A walk through a minibinder interface with a bacterial rhodanese domain

The starting design was a 64-residue minibinder that lay against a bacterial rhodanese domain-containing protein through its first and third helices. All structures and binding effects described here were computed, not measured.

Target sequence: MAIKSPQTLVTEALNVVKTITPEEAMKLDKENKCNLIDIRDEVELQKLGTIENSFHIPRGLLEFSIHPESAYVQNNQFDLNKEIILFCAAGGRSALAAKTLKEMGFDNVSHIEGGFGLMKQKGFKIKT

Starting design: QLIDEDQAMFIFYLVLEAPDYVSDKQLKRYKRLIDNYKKRLGGNASPRFLRYYSIFIDKIKELQ

Folding the sequences together gives this model.
């Protein structure tokens, strides 16, 4: 059996997860109706900045940090009643992560097409 | 070399999600493959391809 390409794996994830546009995410963010989560590595945030009003949970720690009983969730202003919106650099990692969160039992999760790259092009405010 | 849309998306994800693991030589080769594919598409490029192409070009400028 051949090793699946990342694109094939992402395409499979996209079939079962909710994908939204940067514009849709911006509206929800401005209305305070979501938790925006940057799942990039810390080095990417240090180099490129992140989205204003977003939380940072690196992809490799996400499942452990996002569980409602985790210290991260209990210690932060993370509103479990709001939509969880994941983004990474381009939407690849976040598609895979959204699928994992859906398998964990989260029922209000989406991720952003084009990730930080497209969000920046569409006018999200960047903080450093 | 000729690529298809799936191979173009594969290249986009390799470069955009994990740029540190793409050498300068690989990046030049990937850019040629993508540019040639875009040229072949002409006016038939999908909106999704064009969005990924746009952020791919921005990433290349950033890495220079």
């Amino acid at each position: 059996m051949a090793i699946k390409s990342p694109q094939t794996l992402v395409t499979e994830a996209l079939n079962v997860v909710k994908t939204i546009t940067p514009e849709e995410a911006m509206k929800l963010d401005k209305e305070n109706k979501c938790n925006l989560i940057d799942i990039r590595d810390e080095v990417e945030l240090q180099k490129l900045g992140t989205i204003e009003n977003s939380f940072h949970i690196p992809r490799g720690l996400l499942e452990f940090s996002i569980h409602p009983e985790s210290a991260y969730v209990q210690n932060n202003q993370f509103d479990l009643n709001k939509e969880i919106i994941l983004f990474c650099a381009a939407g690849g990692r976040s598609a895979l992560a959204a699928k994992t969160l859906k398998e964990m039992g989260f029922d209000n999760v989406s991720h952003i097409e084009g990730g930080f790259g497209l969000m920046k092009q569409k006018g999200f405010k960047i903080k450093t | 070399q000729l690529i298809d849309e799936d191979q173009a998306m594969f290249i986009f994800y390799l470069v955009l999600e994990a740029p540190d693991y793409v050498s300068d030589k690989q990046l030049k080769r990937y850019k040629r493959l993508i540019d040639n594919y875009k040229k072949r598409l002409g006016g038939n490029a999908s909106p999704r391809f064009l969005r990924y192409y746009s952020i791919f070009i921005d990433k290349i400028k950033e890495l220079q």

On binder helix 1, M9, F10 and Y13 covered the target's S5–V10 stretch, while L16 and E17 met its A90–R93 segment. On helix 3, R48, R51, Y52, S54, I55 and D58 faced the target's E113–Q121 region, and E62 rested against target L48. Each candidate was built from the best design so far, called the reference, which was initially the starting design.

The first candidate was E17->P/K59->W. Binder E17 had hydrogen-bonded to the backbone of target A90, G91 and G92 and formed a salt bridge with R93, whereas K59 only grazed target L48. Computationally, this binder bound far less favorably than the reference. No reliable pose emerged. Proline removes the carboxylate and tends to disrupt helices, though the tryptophan may also have contributed.

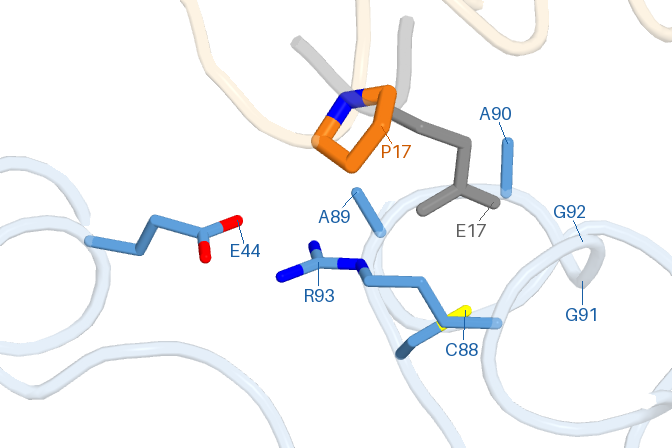
E17->P beside target E44 and C88–R93, with the old side chain in gray, the new one in orange and target residues in blue. Here and below, any dashes link polar atoms that lie close in one sampled model; the text counts only contacts that most of the models share.

D6->I/L14->I changed two helix 1 residues: D6 had brushed target Q7, and L14 had no lasting contact. The pair was expected to lower affinity. I6 still only brushed Q7 and I14 made no steady contact, so the interface offered little explanation.

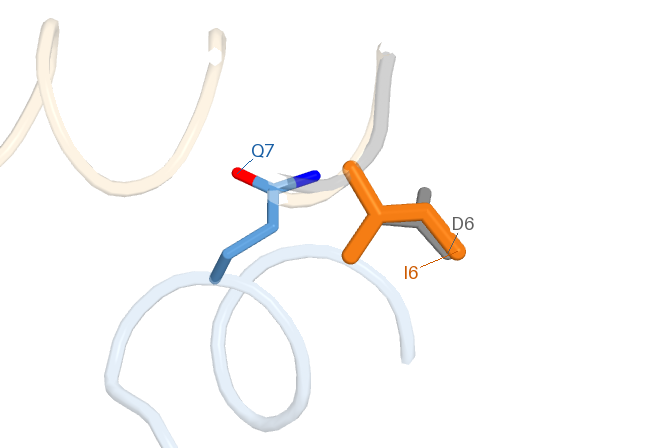
D6->I beside target Q7.

L41->M altered a helix 2 residue that had no steady contact with the target. The modelled interface was plausibly as stable as before. M41 also stayed clear, consistent with a conservative exchange away from the site. Binder E17 gained a hydrogen bond to the backbone of target R93, without evident benefit.

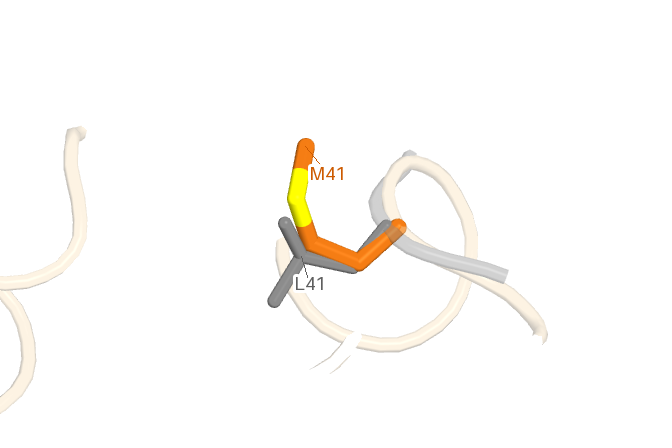
L41->M, with no target residue near enough to draw.

E17->I replaced only the glutamate that held the target's A90–R93 segment. In this binder, the substitution sharply reduced predicted binding. The complex could not be modelled with confidence. An isoleucine side chain can neither accept hydrogen bonds from backbone amides nor pair with arginine, so it probably left that polar site unsatisfied.

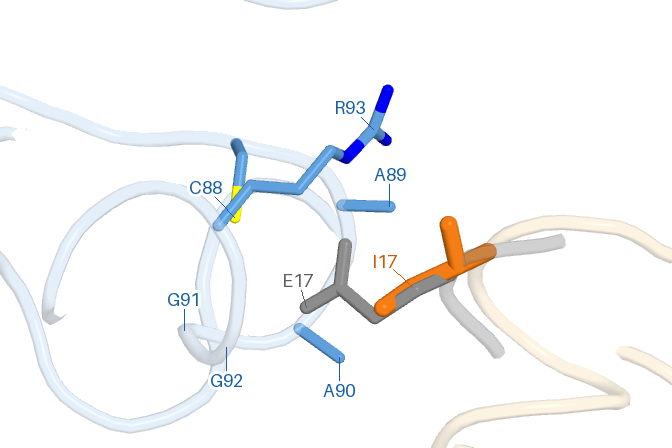
E17->I beside target C88–R93.

D58->Y removed a helix 3 aspartate that had hydrogen-bonded to target Q121. The prediction flagged a possible affinity loss. Y58 only skimmed target K120 and Q121, and that light contact apparently did not repay the lost bond.

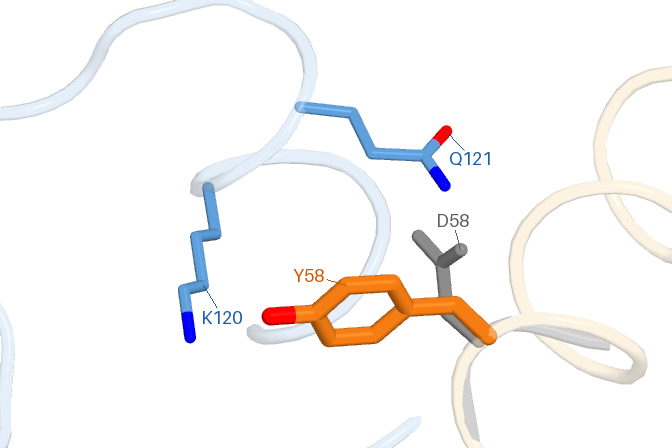
D58->Y beside target K120 and Q121.

The F10->L variant changed a helix 1 ring that had rested against target S5 and P6. It was predicted to be the stronger binder. L10 settled against P6 and Q7, suggesting that the smaller, more flexible hydrophobic side chain fitted the start of this target helix better. This candidate became the reference.

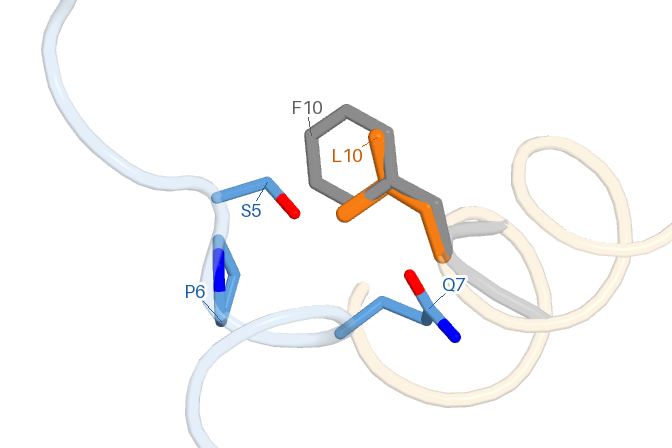
F10->L beside target S5, P6 and Q7.

Y52->N replaced a helix 3 tyrosine that had lain against target A90 and G114 and hydrogen-bonded to the backbone of both. Computationally, it compared very unfavorably with the reference. Its placement on the target became uncertain. Asparagine can form hydrogen bonds, but it probably lacked the reach and ring surface to bridge these two loops.

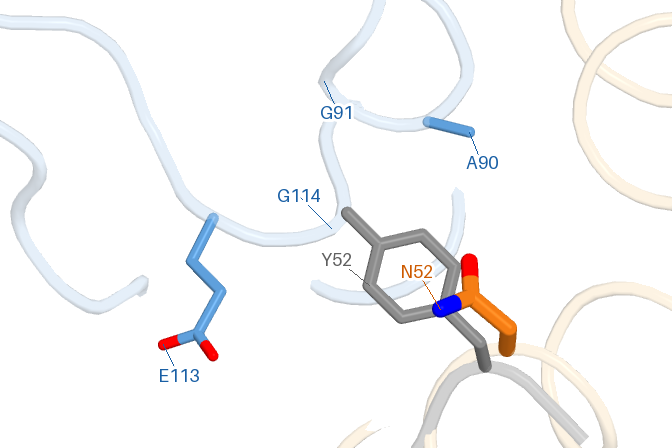
Y52->N beside target A90, G91, E113 and G114.

E17->L exchanged the glutamate bonded to target A90–R93 for a hydrophobic residue of similar size. It was expected to lower affinity greatly. No dependable pose was found. Leucine suits helices better than isoleucine does, so the shared problem was more likely the missing carboxylate than helix strain.

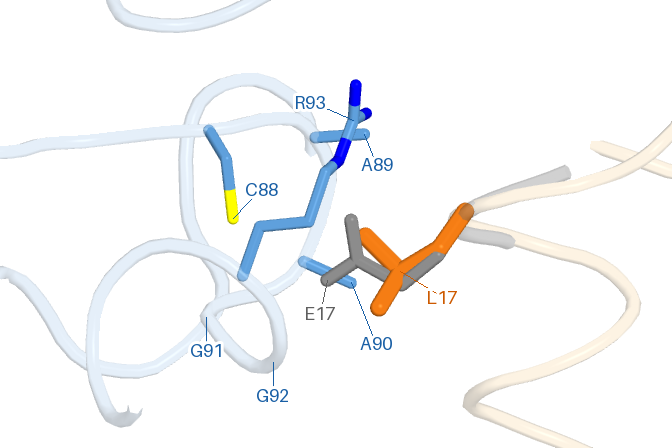
E17->L beside target C88–R93, with the variant laid onto the earlier design's pose.

E17->D kept the charge that had paired with target R93 but shortened the side chain by one carbon. The modelled interface was plausibly much less stable. D17 retained the salt bridge and the bonds to the A90 and G92 backbone, and its own backbone bonded to R93, but the G91 bond disappeared. Binder D6 and M9 also lost contact with target Q7, and Y52 lost its bond to G114. The shorter reach probably forced the binder to shift, which suggested that length mattered as well as charge.

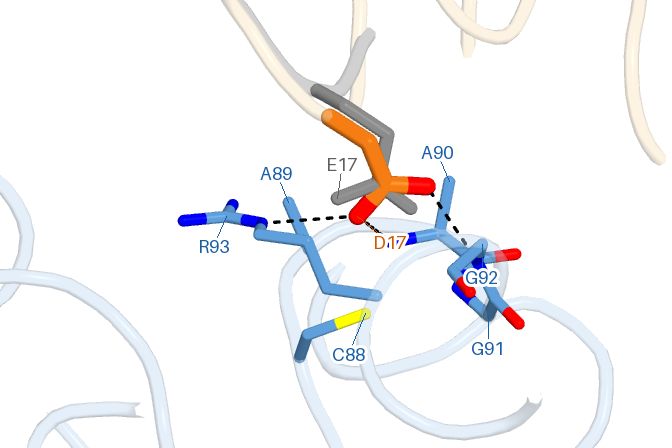
E17->D beside target C88–R93.

D20->E lengthened a binder loop residue that had formed a salt bridge with target K47. It did not appreciably alter predicted binding. E20 merely grazed K47, while the backbone of binder S54 gained a hydrogen bond to target Q121. Either the changes offset each other or the salt bridge was worth little.

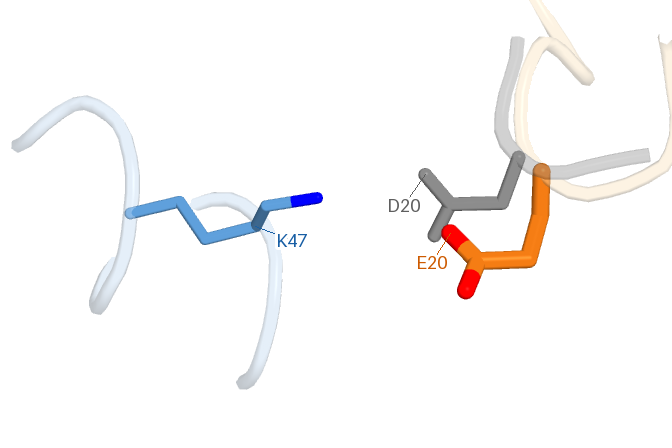
D20->E beside target K47.

Y13->W/I55->E changed both binding helices. Y13 had nestled against target Q7, V10 and G92, and I55 against G114, G117, L118 and Q121. The prediction flagged a possible large affinity loss. The binder had no trustworthy pose. Tryptophan may have crowded its site, or glutamate may have put a charge on a largely nonpolar patch, and the two effects could not be separated.

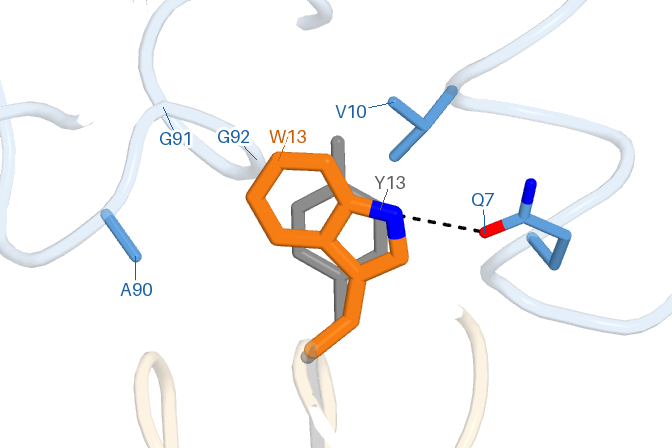
Y13->W beside target Q7, V10 and A90–G92.

The L10->T/E17->M variant replaced the leucine lying against target P6 and Q7 and the glutamate bonded to A90–R93. It was predicted to be much the weaker binder. No convincing complex formed in the model. Methionine offers length without a carboxylate, which could alone account for the result, so little was learned about threonine at position 10.

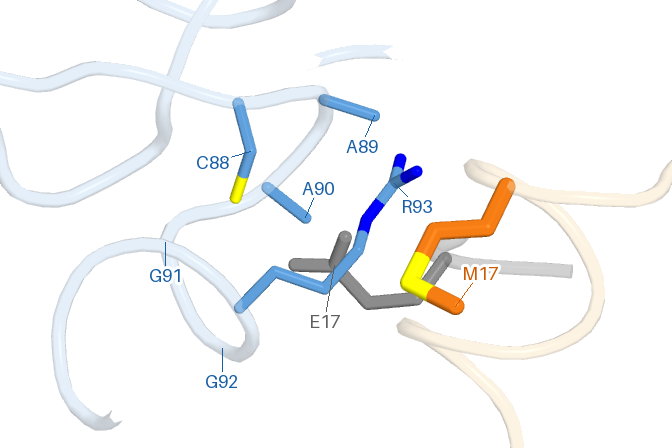
E17->M beside target C88–R93.

Y13->E replaced just the ring that had covered target Q7, V10 and G92. Computationally, this binder bound far less favorably than the reference. Its pose was unresolved. Glutamate probably could not cover the valine and glycine surface as a flat ring did, and it placed another negative charge a helical turn from binder E17.

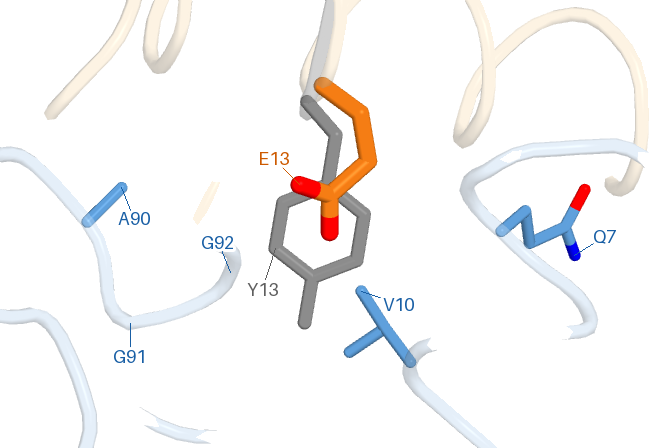
Y13->E beside target Q7, V10 and A90–G92.

M9->F/L14->Y put two aromatic residues on helix 1, where M9 had leaned on target Q7 and L14 had lightly touched P6. The pair was expected to raise affinity. F9 only brushed Q7 and Y14 only brushed P6, so direct contacts did not explain the gain, and neither substitution could be credited alone. Both were carried forward in the new reference.

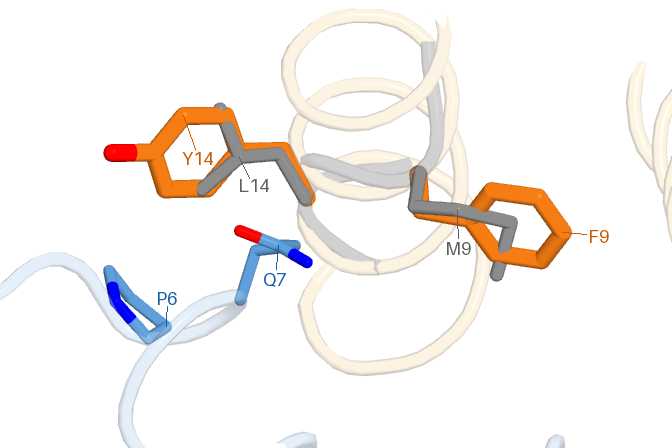
M9->F/L14->Y beside target P6 and Q7.

L2->D introduced a charge near the binder's N terminus, where the leucine had made no lasting target contact. The modelled interface was plausibly just as stable. D2 made none either, so this loop position was probably too remote to matter.

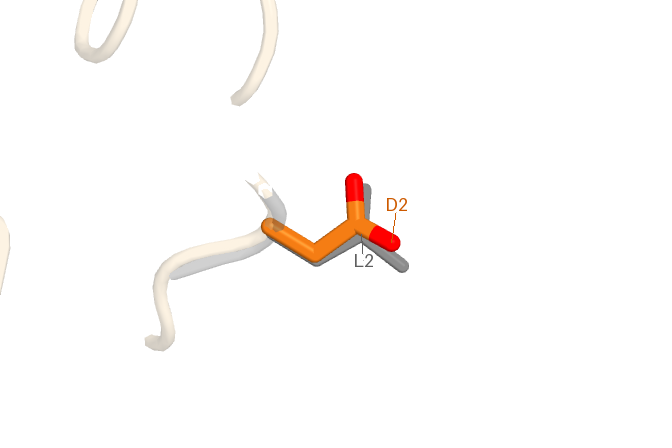
L2->D, with no target residue near enough to draw.

R51->T/S54->Y changed two polar residues on helix 3. R51 had formed a salt bridge with target E113, and S54 had hydrogen-bonded to Q121. Together, the substitutions greatly reduced predicted binding. T51 touched target L118 and Y54 skimmed Q121, but neither kept the polar interaction. Binder R48 also lost its salt bridge with E113, and I55 its contact with Q121, suggesting that the helix had loosened more broadly.

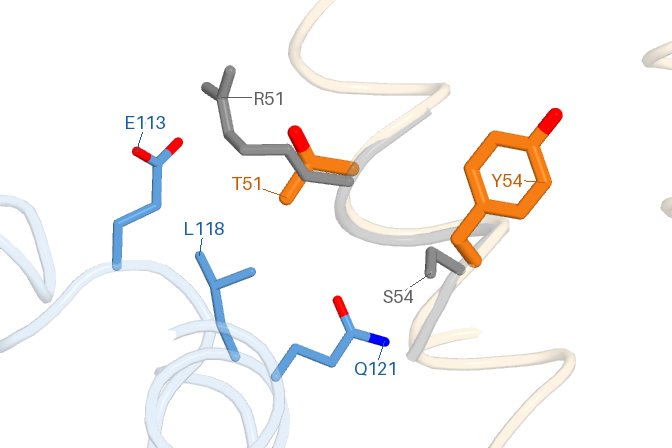
R51->T/S54->Y beside target E113, L118 and Q121.

S23->T added a methyl group to a binder loop residue without steady target contacts. The prediction flagged it as possibly neutral for affinity. T23 stayed off the target, although binder D20 lost its salt bridge with target K47, a further hint that this bridge contributed little.

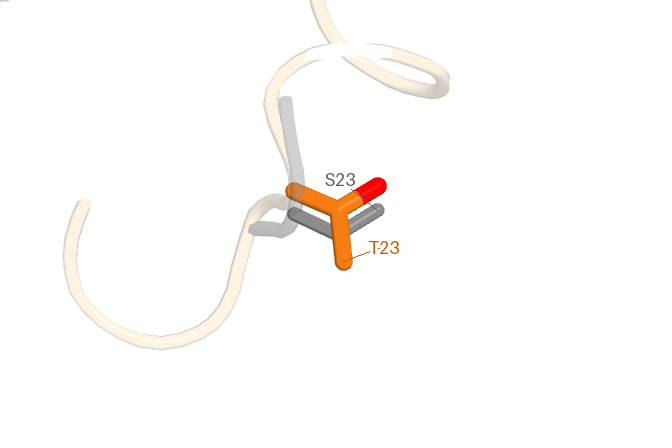
S23->T, with no target residue near enough to draw.

The I55->Y variant enlarged the side chain that had fitted against target G114, G117, L118 and Q121. It was predicted to be the weaker binder. Y55 hydrogen-bonded to the backbone of target A89 and G117 and lay against A90 and L118, but gave up G114 and Q121. The new bonds apparently did not compensate for the fit of the compact isoleucine.

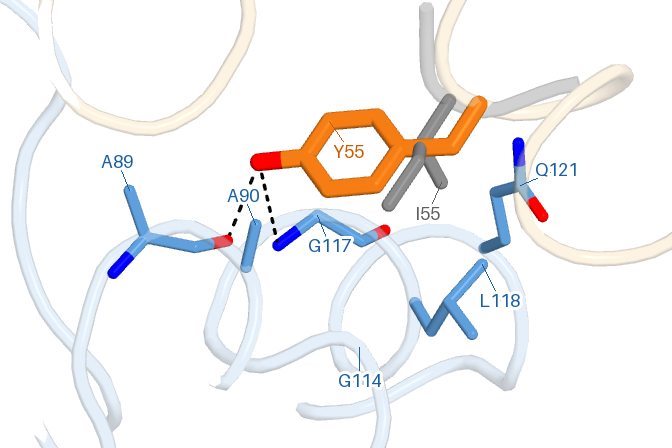
I55->Y beside target A89, A90, G114, G117, L118 and Q121.

L10->I/Y14->D altered binder L10, which had rested against target P6 and Q7, and Y14, which had grazed P6. Computationally, it compared very unfavorably with the reference. I10 contacted S5 instead, and D14 had no steady contact. Binder F9 moved into fuller contact with Q7, but D6 lost its hydrogen bond to that residue. Uncovering P6 may have been costly, though neither substitution was tested alone.

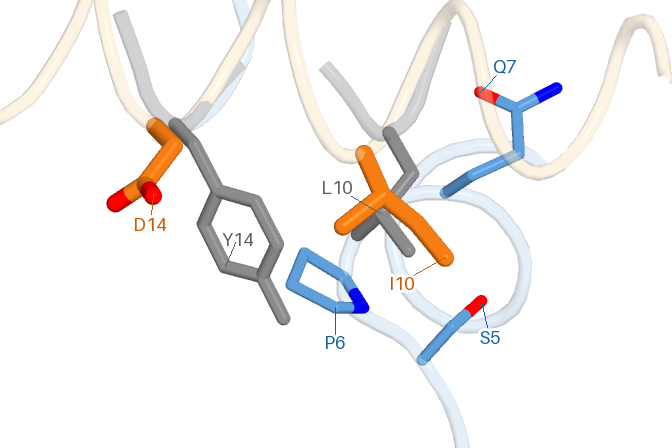
L10->I/Y14->D beside target S5, P6 and Q7.

The best design overall therefore carried M9->F/F10->L/L14->Y. It was predicted to bind better than the starting design, and its interface was modelled with confidence.

Final design: QLIDEDQAFLIFYYVLEAPDYVSDKQLKRYKRLIDNYKKRLGGNASPRFLRYYSIFIDKIKELQ

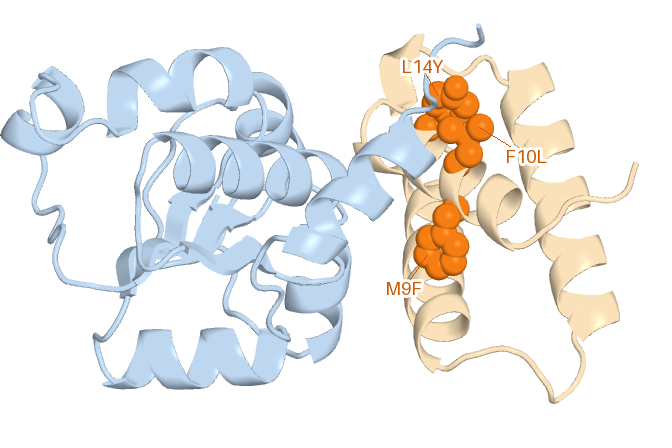
The whole final complex, with the target in pale blue, the binder in pale orange and side chains that differ from the start as orange spheres.

For this target, the predictions favored a binder anchored by glutamate at position 17, with the charge and reach to engage both the A90–G92 backbone and R93. Hydrophobic replacements and even aspartate fared far worse. They also favored tyrosine at binder positions 13 and 52, the first covering target Q7, V10 and G92 and the second bridging the A90 and G114 backbones. Leucine was preferred to phenylalanine at position 10, against target P6 and Q7, and F9 with Y14 helped as a pair for unclear reasons.

Along helix 3, the predictions favored compact, hydrophobic I55 against the target's G114–Q121 surface, arginines at 48 and 51 facing target E113, and small polar residues at 54 and 58 bonding to target Q121. Support for R51 and S54 came from a joint substitution, and for R48 from contacts alone. Binder positions 2, 20, 23 and 41 tolerated the changes tried but gained nothing. The changes to avoid were removing or shortening the glutamate at 17, trading either interface tyrosine for a smaller polar residue, and placing bulky rings at 55 or 58.